The site on desulfoferrodoxin poses a problem of flat-surface recognition. It is built largely of β-strands, so a binder must satisfy exposed backbone hydrogen-bonding groups while fitting around a mix of aromatic, aliphatic and charged side chains.

Target sequence: MQRSTYLMNIFYCKHCKRIVYTYYGGGTLTCCGEEMTLLQPKSMDVGNEKHLPVVERIAPDQIKVTVGSVLHPMTPEHYIQWLFVAQDHSYQIKTFEPGDHPAKTFFVEPGNEVKVYEFCNLHGLWLTTLN

Starting 76-residue minibinder: MTKLEKLKELLEKKVGFSYEVEAEDESFSIEVLESGVNVILKYDVDGRPGLIGLPIDKKEYPEEYKALKKFAEELK

The binder's first strand initially pairs with target Thr28 and Thr30, and its fourth with target Tyr21 and Tyr23. All structures and binding effects here come from computation, not experiment. Each design mutates the best binder so far, called the parent.

## Design 1

Pro49Phe + Ile52Asn is a probable large impairment. In the parent, Pro49 only grazes the target, while Ile52 rests on target Leu29. The variant cannot be placed reliably, so the cost of making that hydrophobic contact polar remains a guess.

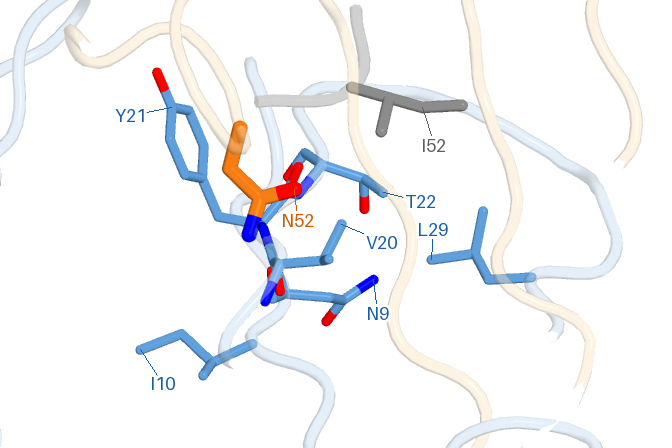
Ile52Asn overlaid on the parent's pose near target Val20, Thr22 and Leu29, with the old side chain gray, the new one orange and target residues blue. These views use one predicted model apiece and draw its polar contacts as dashes; the text goes by what most predictions agree on, which may be fewer bonds.

## Design 2

Next to the parent, the Glu22Lys + Tyr43Gly variant is predicted to bind better, and it becomes the parent. Neither new residue holds a lasting contact, and Tyr43's contact with target Gly25 disappears. The benefit may be indirect: binder Glu34 and Ser35 gain hydrogen bonds to target Glu97, and binder Arg48 to target Tyr6.

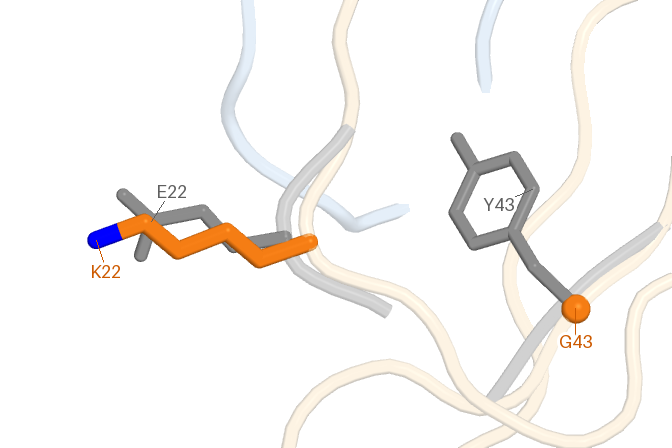
Glu22Lys + Tyr43Gly, with the old binder overlaid on the new pose and no target residue near enough to draw.

## Design 3

Ser35Asp + Asp57Lys is predicted to enhance affinity, and both mutations carry forward. Asp57 has no stable partner, whereas Lys57 lies against target Tyr79, Gln81 and Trp82, hydrogen-bonds to Thr95 and the Phe96 backbone, and forms a salt bridge with Glu97. This probably outweighs Asp35 trading serine's hydrogen bonds to target Glu97 for charge repulsion.

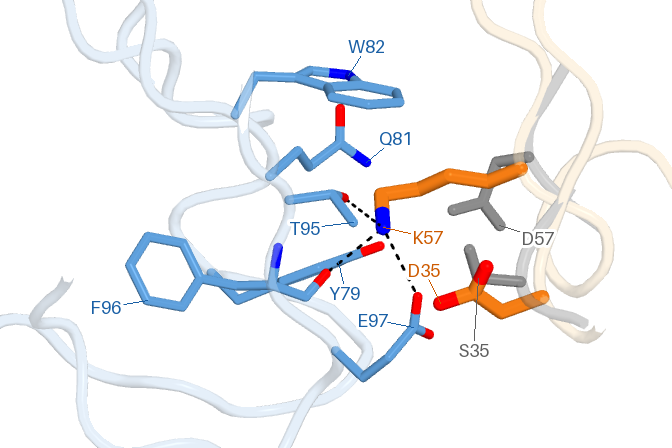
Ser35Asp + Asp57Lys near target Tyr79, Trp82, Thr95 and Glu97, with the old binder overlaid on the new pose.

## Design 4

The computed verdict on Gly16Thr + Ser18Asp is greatly reduced binding. Binder Gly16 and Ser18 pair with the backbone of target Cys32 and Thr30. In the variant, Thr16 takes Thr30 and Asp18 meets target Thr28, suggesting a slipped strand register. Binder Phe17 also loses target Val20 and Met36.

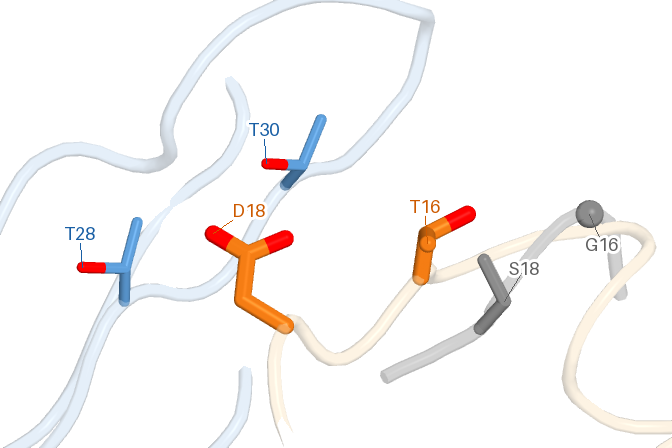
Gly16Thr + Ser18Asp near target Thr28 and Thr30, with the parent overlaid on the new pose.

## Design 5

Pro55Ile + Lys59His is a probable impairment. Pro55 sits against target Tyr21 and Trp82; isoleucine exchanges Trp82 for Ile93. His59 adds hydrogen bonds to target Tyr79 and Glu97, apparently too little to offset binder Lys57 losing target Gln81, Trp82 and Thr95.

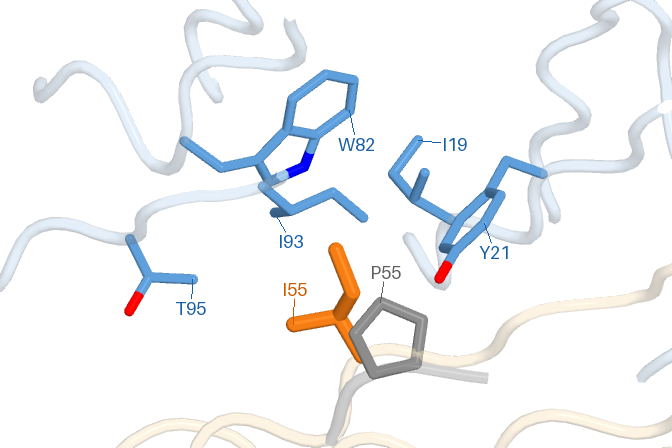
Pro55Ile among target Tyr21, Trp82 and Ile93.

## Design 6

The Pro55Val + Glu60Tyr variant is expected to bind far worse than the parent. Val55 meets target Ile93 in place of Tyr21 and Trp82, and Tyr60 loses glutamate's hydrogen bond to target Tyr79. Binder Lys57 again sheds contacts, suggesting that the rigid proline helps position it.

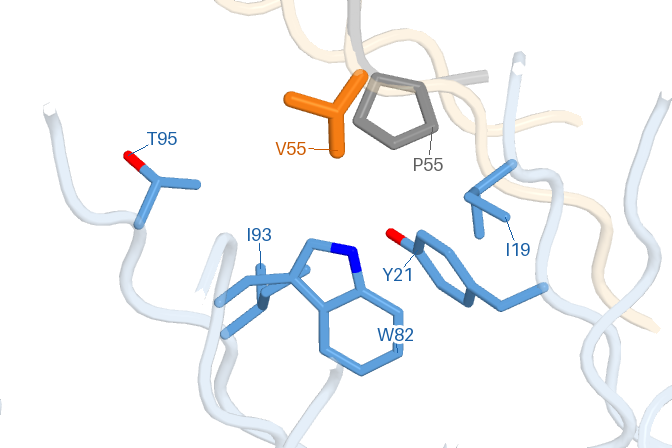
Pro55Val among target Tyr21, Trp82 and Ile93.

## Design 7

Val15Leu + Tyr19Phe is predicted to reduce affinity sharply. Leu15, in the first helix, engages target Arg18 more closely, while position 19 stays marginal. These local contacts do not explain the drop, though farther off binder Pro55 loses target Trp82 and binder Lys57 loses target Tyr79.

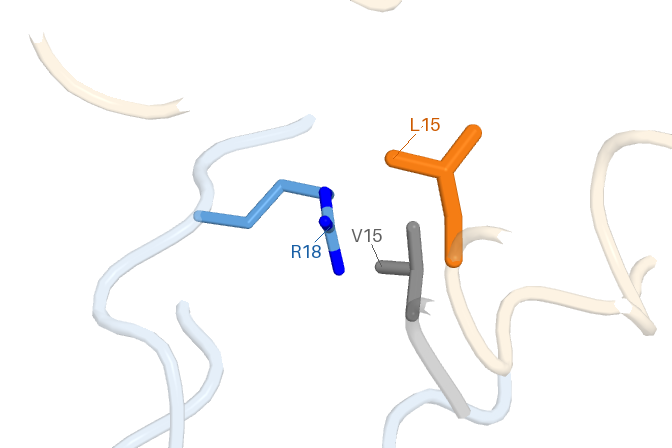
Val15Leu beside target Arg18.

## Design 8

The modelled verdict on Lys57Met + Glu60Tyr is much weaker binding. No dependable complex emerges. Methionine has roughly lysine's reach but cannot reproduce its hydrogen bonds or its salt bridge to target Glu97, a plausible cost alongside replacing binder Glu60.

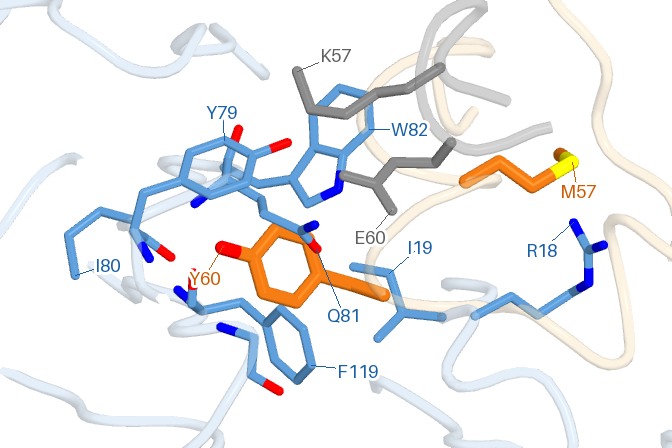
Lys57Met + Glu60Tyr overlaid on the parent's pose near target Tyr79, Gln81 and Trp82.

## Design 9

Asn38Asp + Gly53Ser is a probable severe impairment. Position 38, in the third strand, remains peripheral. Ser53 keeps glycine's backbone bond to target Tyr21, leans on that residue and hydrogen-bonds to target Tyr91. Yet binder Leu54 and Pro55 lose target Val20 and Trp82, as though even a small side chain displaces the strand.

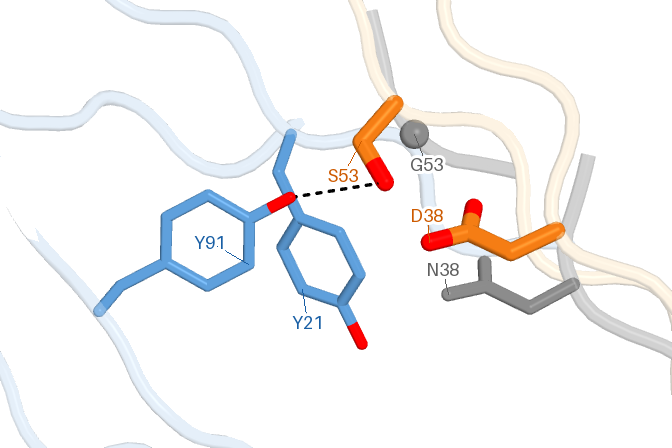
Asn38Asp + Gly53Ser beside target Tyr21 and Tyr91.

## Design 10

Next to the parent, Ser18Tyr + Glu60Leu is predicted to bind worse. Tyr18 retains the backbone bond to target Thr30 and adds packing there. Leu60 cannot hydrogen-bond to target Tyr79, and binder Pro55 leaves target Trp82, which may account for the decline.

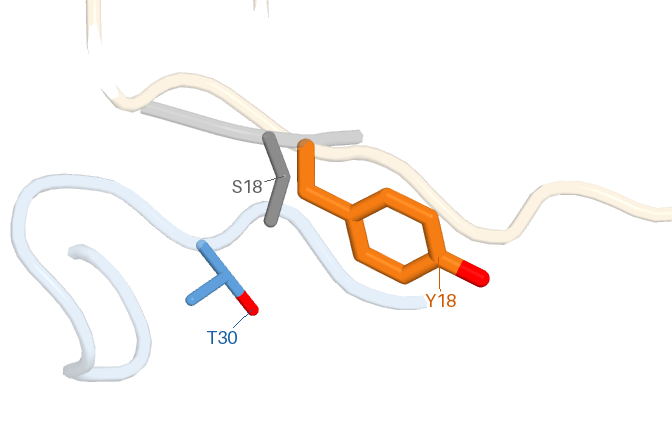
Ser18Tyr beside target Thr30.

## Design 11

Glu20Lys + Glu64Gln is expected to reduce affinity. Position 20 keeps its backbone bond to target Thr28 despite the charge reversal. In the second helix, Gln64 turns a salt bridge with target Arg18 into a hydrogen bond, plausibly a weaker link.

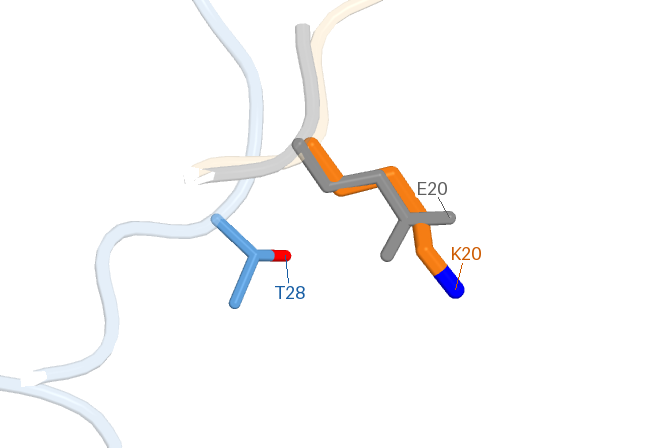
Glu20Lys beside target Thr28.

## Design 12

The predicted verdict on Gly53Met + Glu64Thr is greatly reduced binding. Met53 adds packing against target Tyr21 and Tyr91, but binder Pro55 and Lys57 lose contacts around target Trp82 and Tyr79. Thr64 also gives up the salt bridge to target Arg18, so either mutation could be responsible.

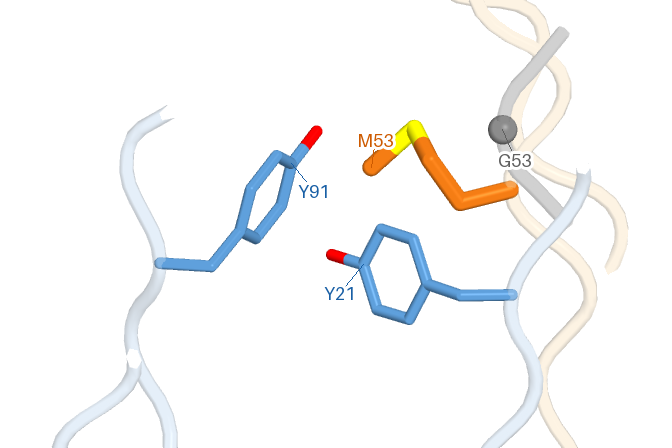
Gly53Met beside target Tyr21 and Tyr91.

## Design 13

Leu51Thr + Lys59Ser is a probable improvement and becomes the parent. Thr51 surrenders leucine's packing against target Tyr21, Tyr23 and Tyr91 but keeps the backbone bond to Tyr23. In the loop, Ser59 hydrogen-bonds to target Glu97, which Lys59 only brushes. That bond may supply the gain, although neither mutation is tested alone.

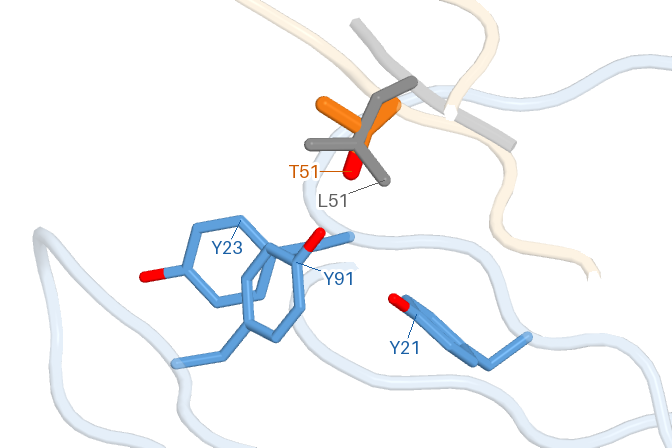
Leu51Thr among target Tyr21, Tyr23 and Tyr91.

## Design 14

The Phe17Ser + Gly53Ile variant is modelled as binding far worse than the parent. Serine cannot cover the hydrophobic patch of target Val20, Leu29 and Met36 as Phe17 does. Ile53 reaches target Tyr21, Tyr23 and Tyr91, but its neighbours Ile52 and Leu54 also come off the hydrophobic patch.

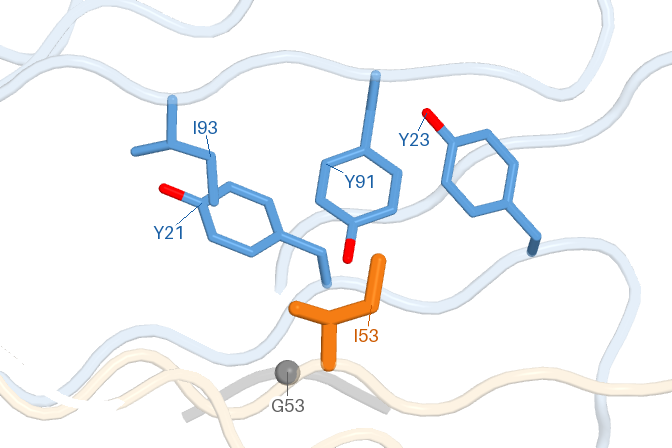
Gly53Ile among target Tyr21, Tyr23 and Tyr91.

## Design 15

Tyr19Ile + Lys57Pro is predicted to reduce affinity steeply. Ile19 sits more firmly on target Leu29 than tyrosine does. Pro57, however, meets only target Ile93, and losing lysine's aromatic and polar partners is the likelier cause.

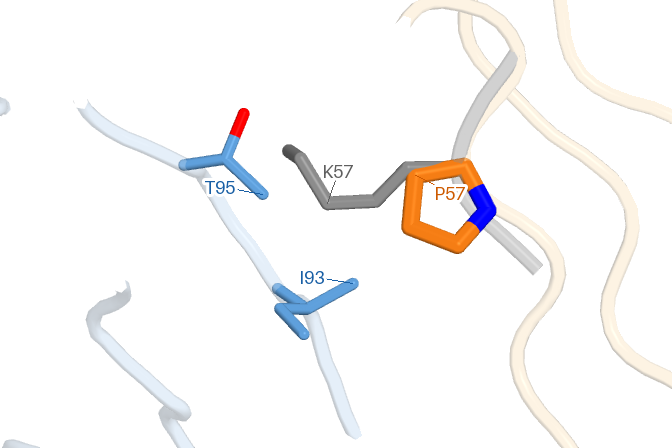
Lys57Pro near target Ile93 and Thr95, with the parent overlaid on the new pose.

## Design 16

The computed verdict on Ile40Trp + Gly53Val is much weaker binding. Trp40 turns a glancing contact with target Tyr91 into packing, and Val53 presses against target Tyr21. Binder Leu54, Pro55 and Lys57 lose target Val20, Ile93 and Tyr79 respectively, consistent with added bulk wedging the surfaces apart.

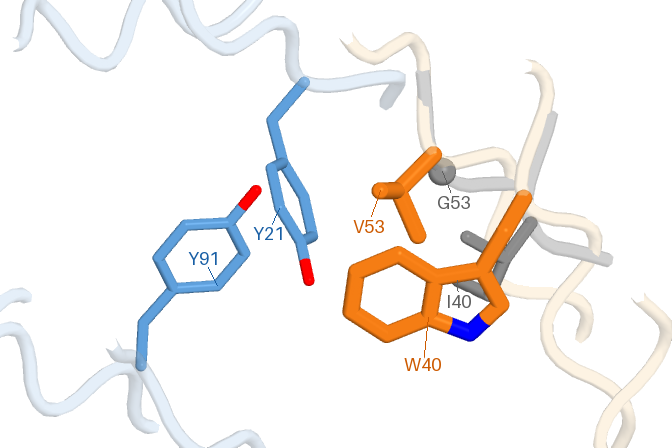
Ile40Trp + Gly53Val beside target Tyr21 and Tyr91.

## Design 17

Tyr61Phe + Glu64Ser is a probable impairment. Phe61 lies against target Cys16 and Arg18 but lacks tyrosine's hydroxyl and loses the hydrogen bonds to their backbone. Ser64 forfeits the salt bridge to target Arg18, so both mutations may contribute.

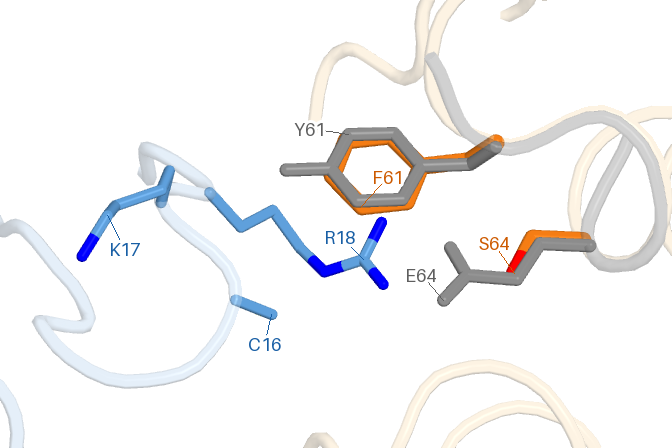
Tyr61Phe + Glu64Ser beside target Cys16, Lys17 and Arg18.

## What the target wants

Design 13 is the best overall and is predicted to bind far better than the start. It carries Glu22Lys + Ser35Asp + Tyr43Gly + Leu51Thr + Asp57Lys + Lys59Ser.

Final sequence: MTKLEKLKELLEKKVGFSYEVKAEDESFSIEVLEDGVNVILKGDVDGRPGTIGLPIKKSEYPEEYKALKKFAEELK

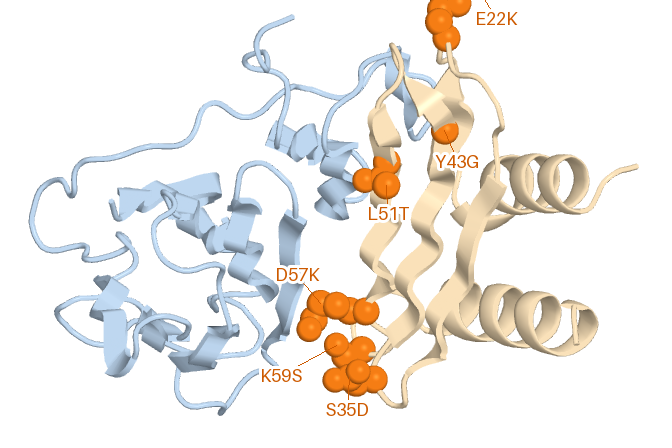
The final complex, with the target pale blue, the binder pale orange and side chains that differ from the start as orange spheres.

Because mutations come in pairs, preferences at single positions are inferences. The predictions favor backbone pairing along both binder strands: positions 16, 18 and 20 with target Cys32, Thr30 and Thr28, and positions 51 and 53 with target Tyr23 and Tyr21. Between them, hydrophobic binder Phe17, Ile52 and Leu54 cover target Val20, Leu29 and Met36, while threonine suffices at 51.

Around target Tyr79, Trp82 and Glu97, the predictions favor proline at binder position 55, a long, positive lysine at 57, and hydrogen-bonding serine and glutamate at 59 and 60. At target Arg18, they favor the ring and hydroxyl of binder Tyr61 and the negative charge of Glu64.

They disfavor shifting the first strand's register, stripping these polar groups, or adding a side chain at binder Gly53. Every design that replaces this glycine gains local contacts, loses others along the strand and is predicted to bind far worse.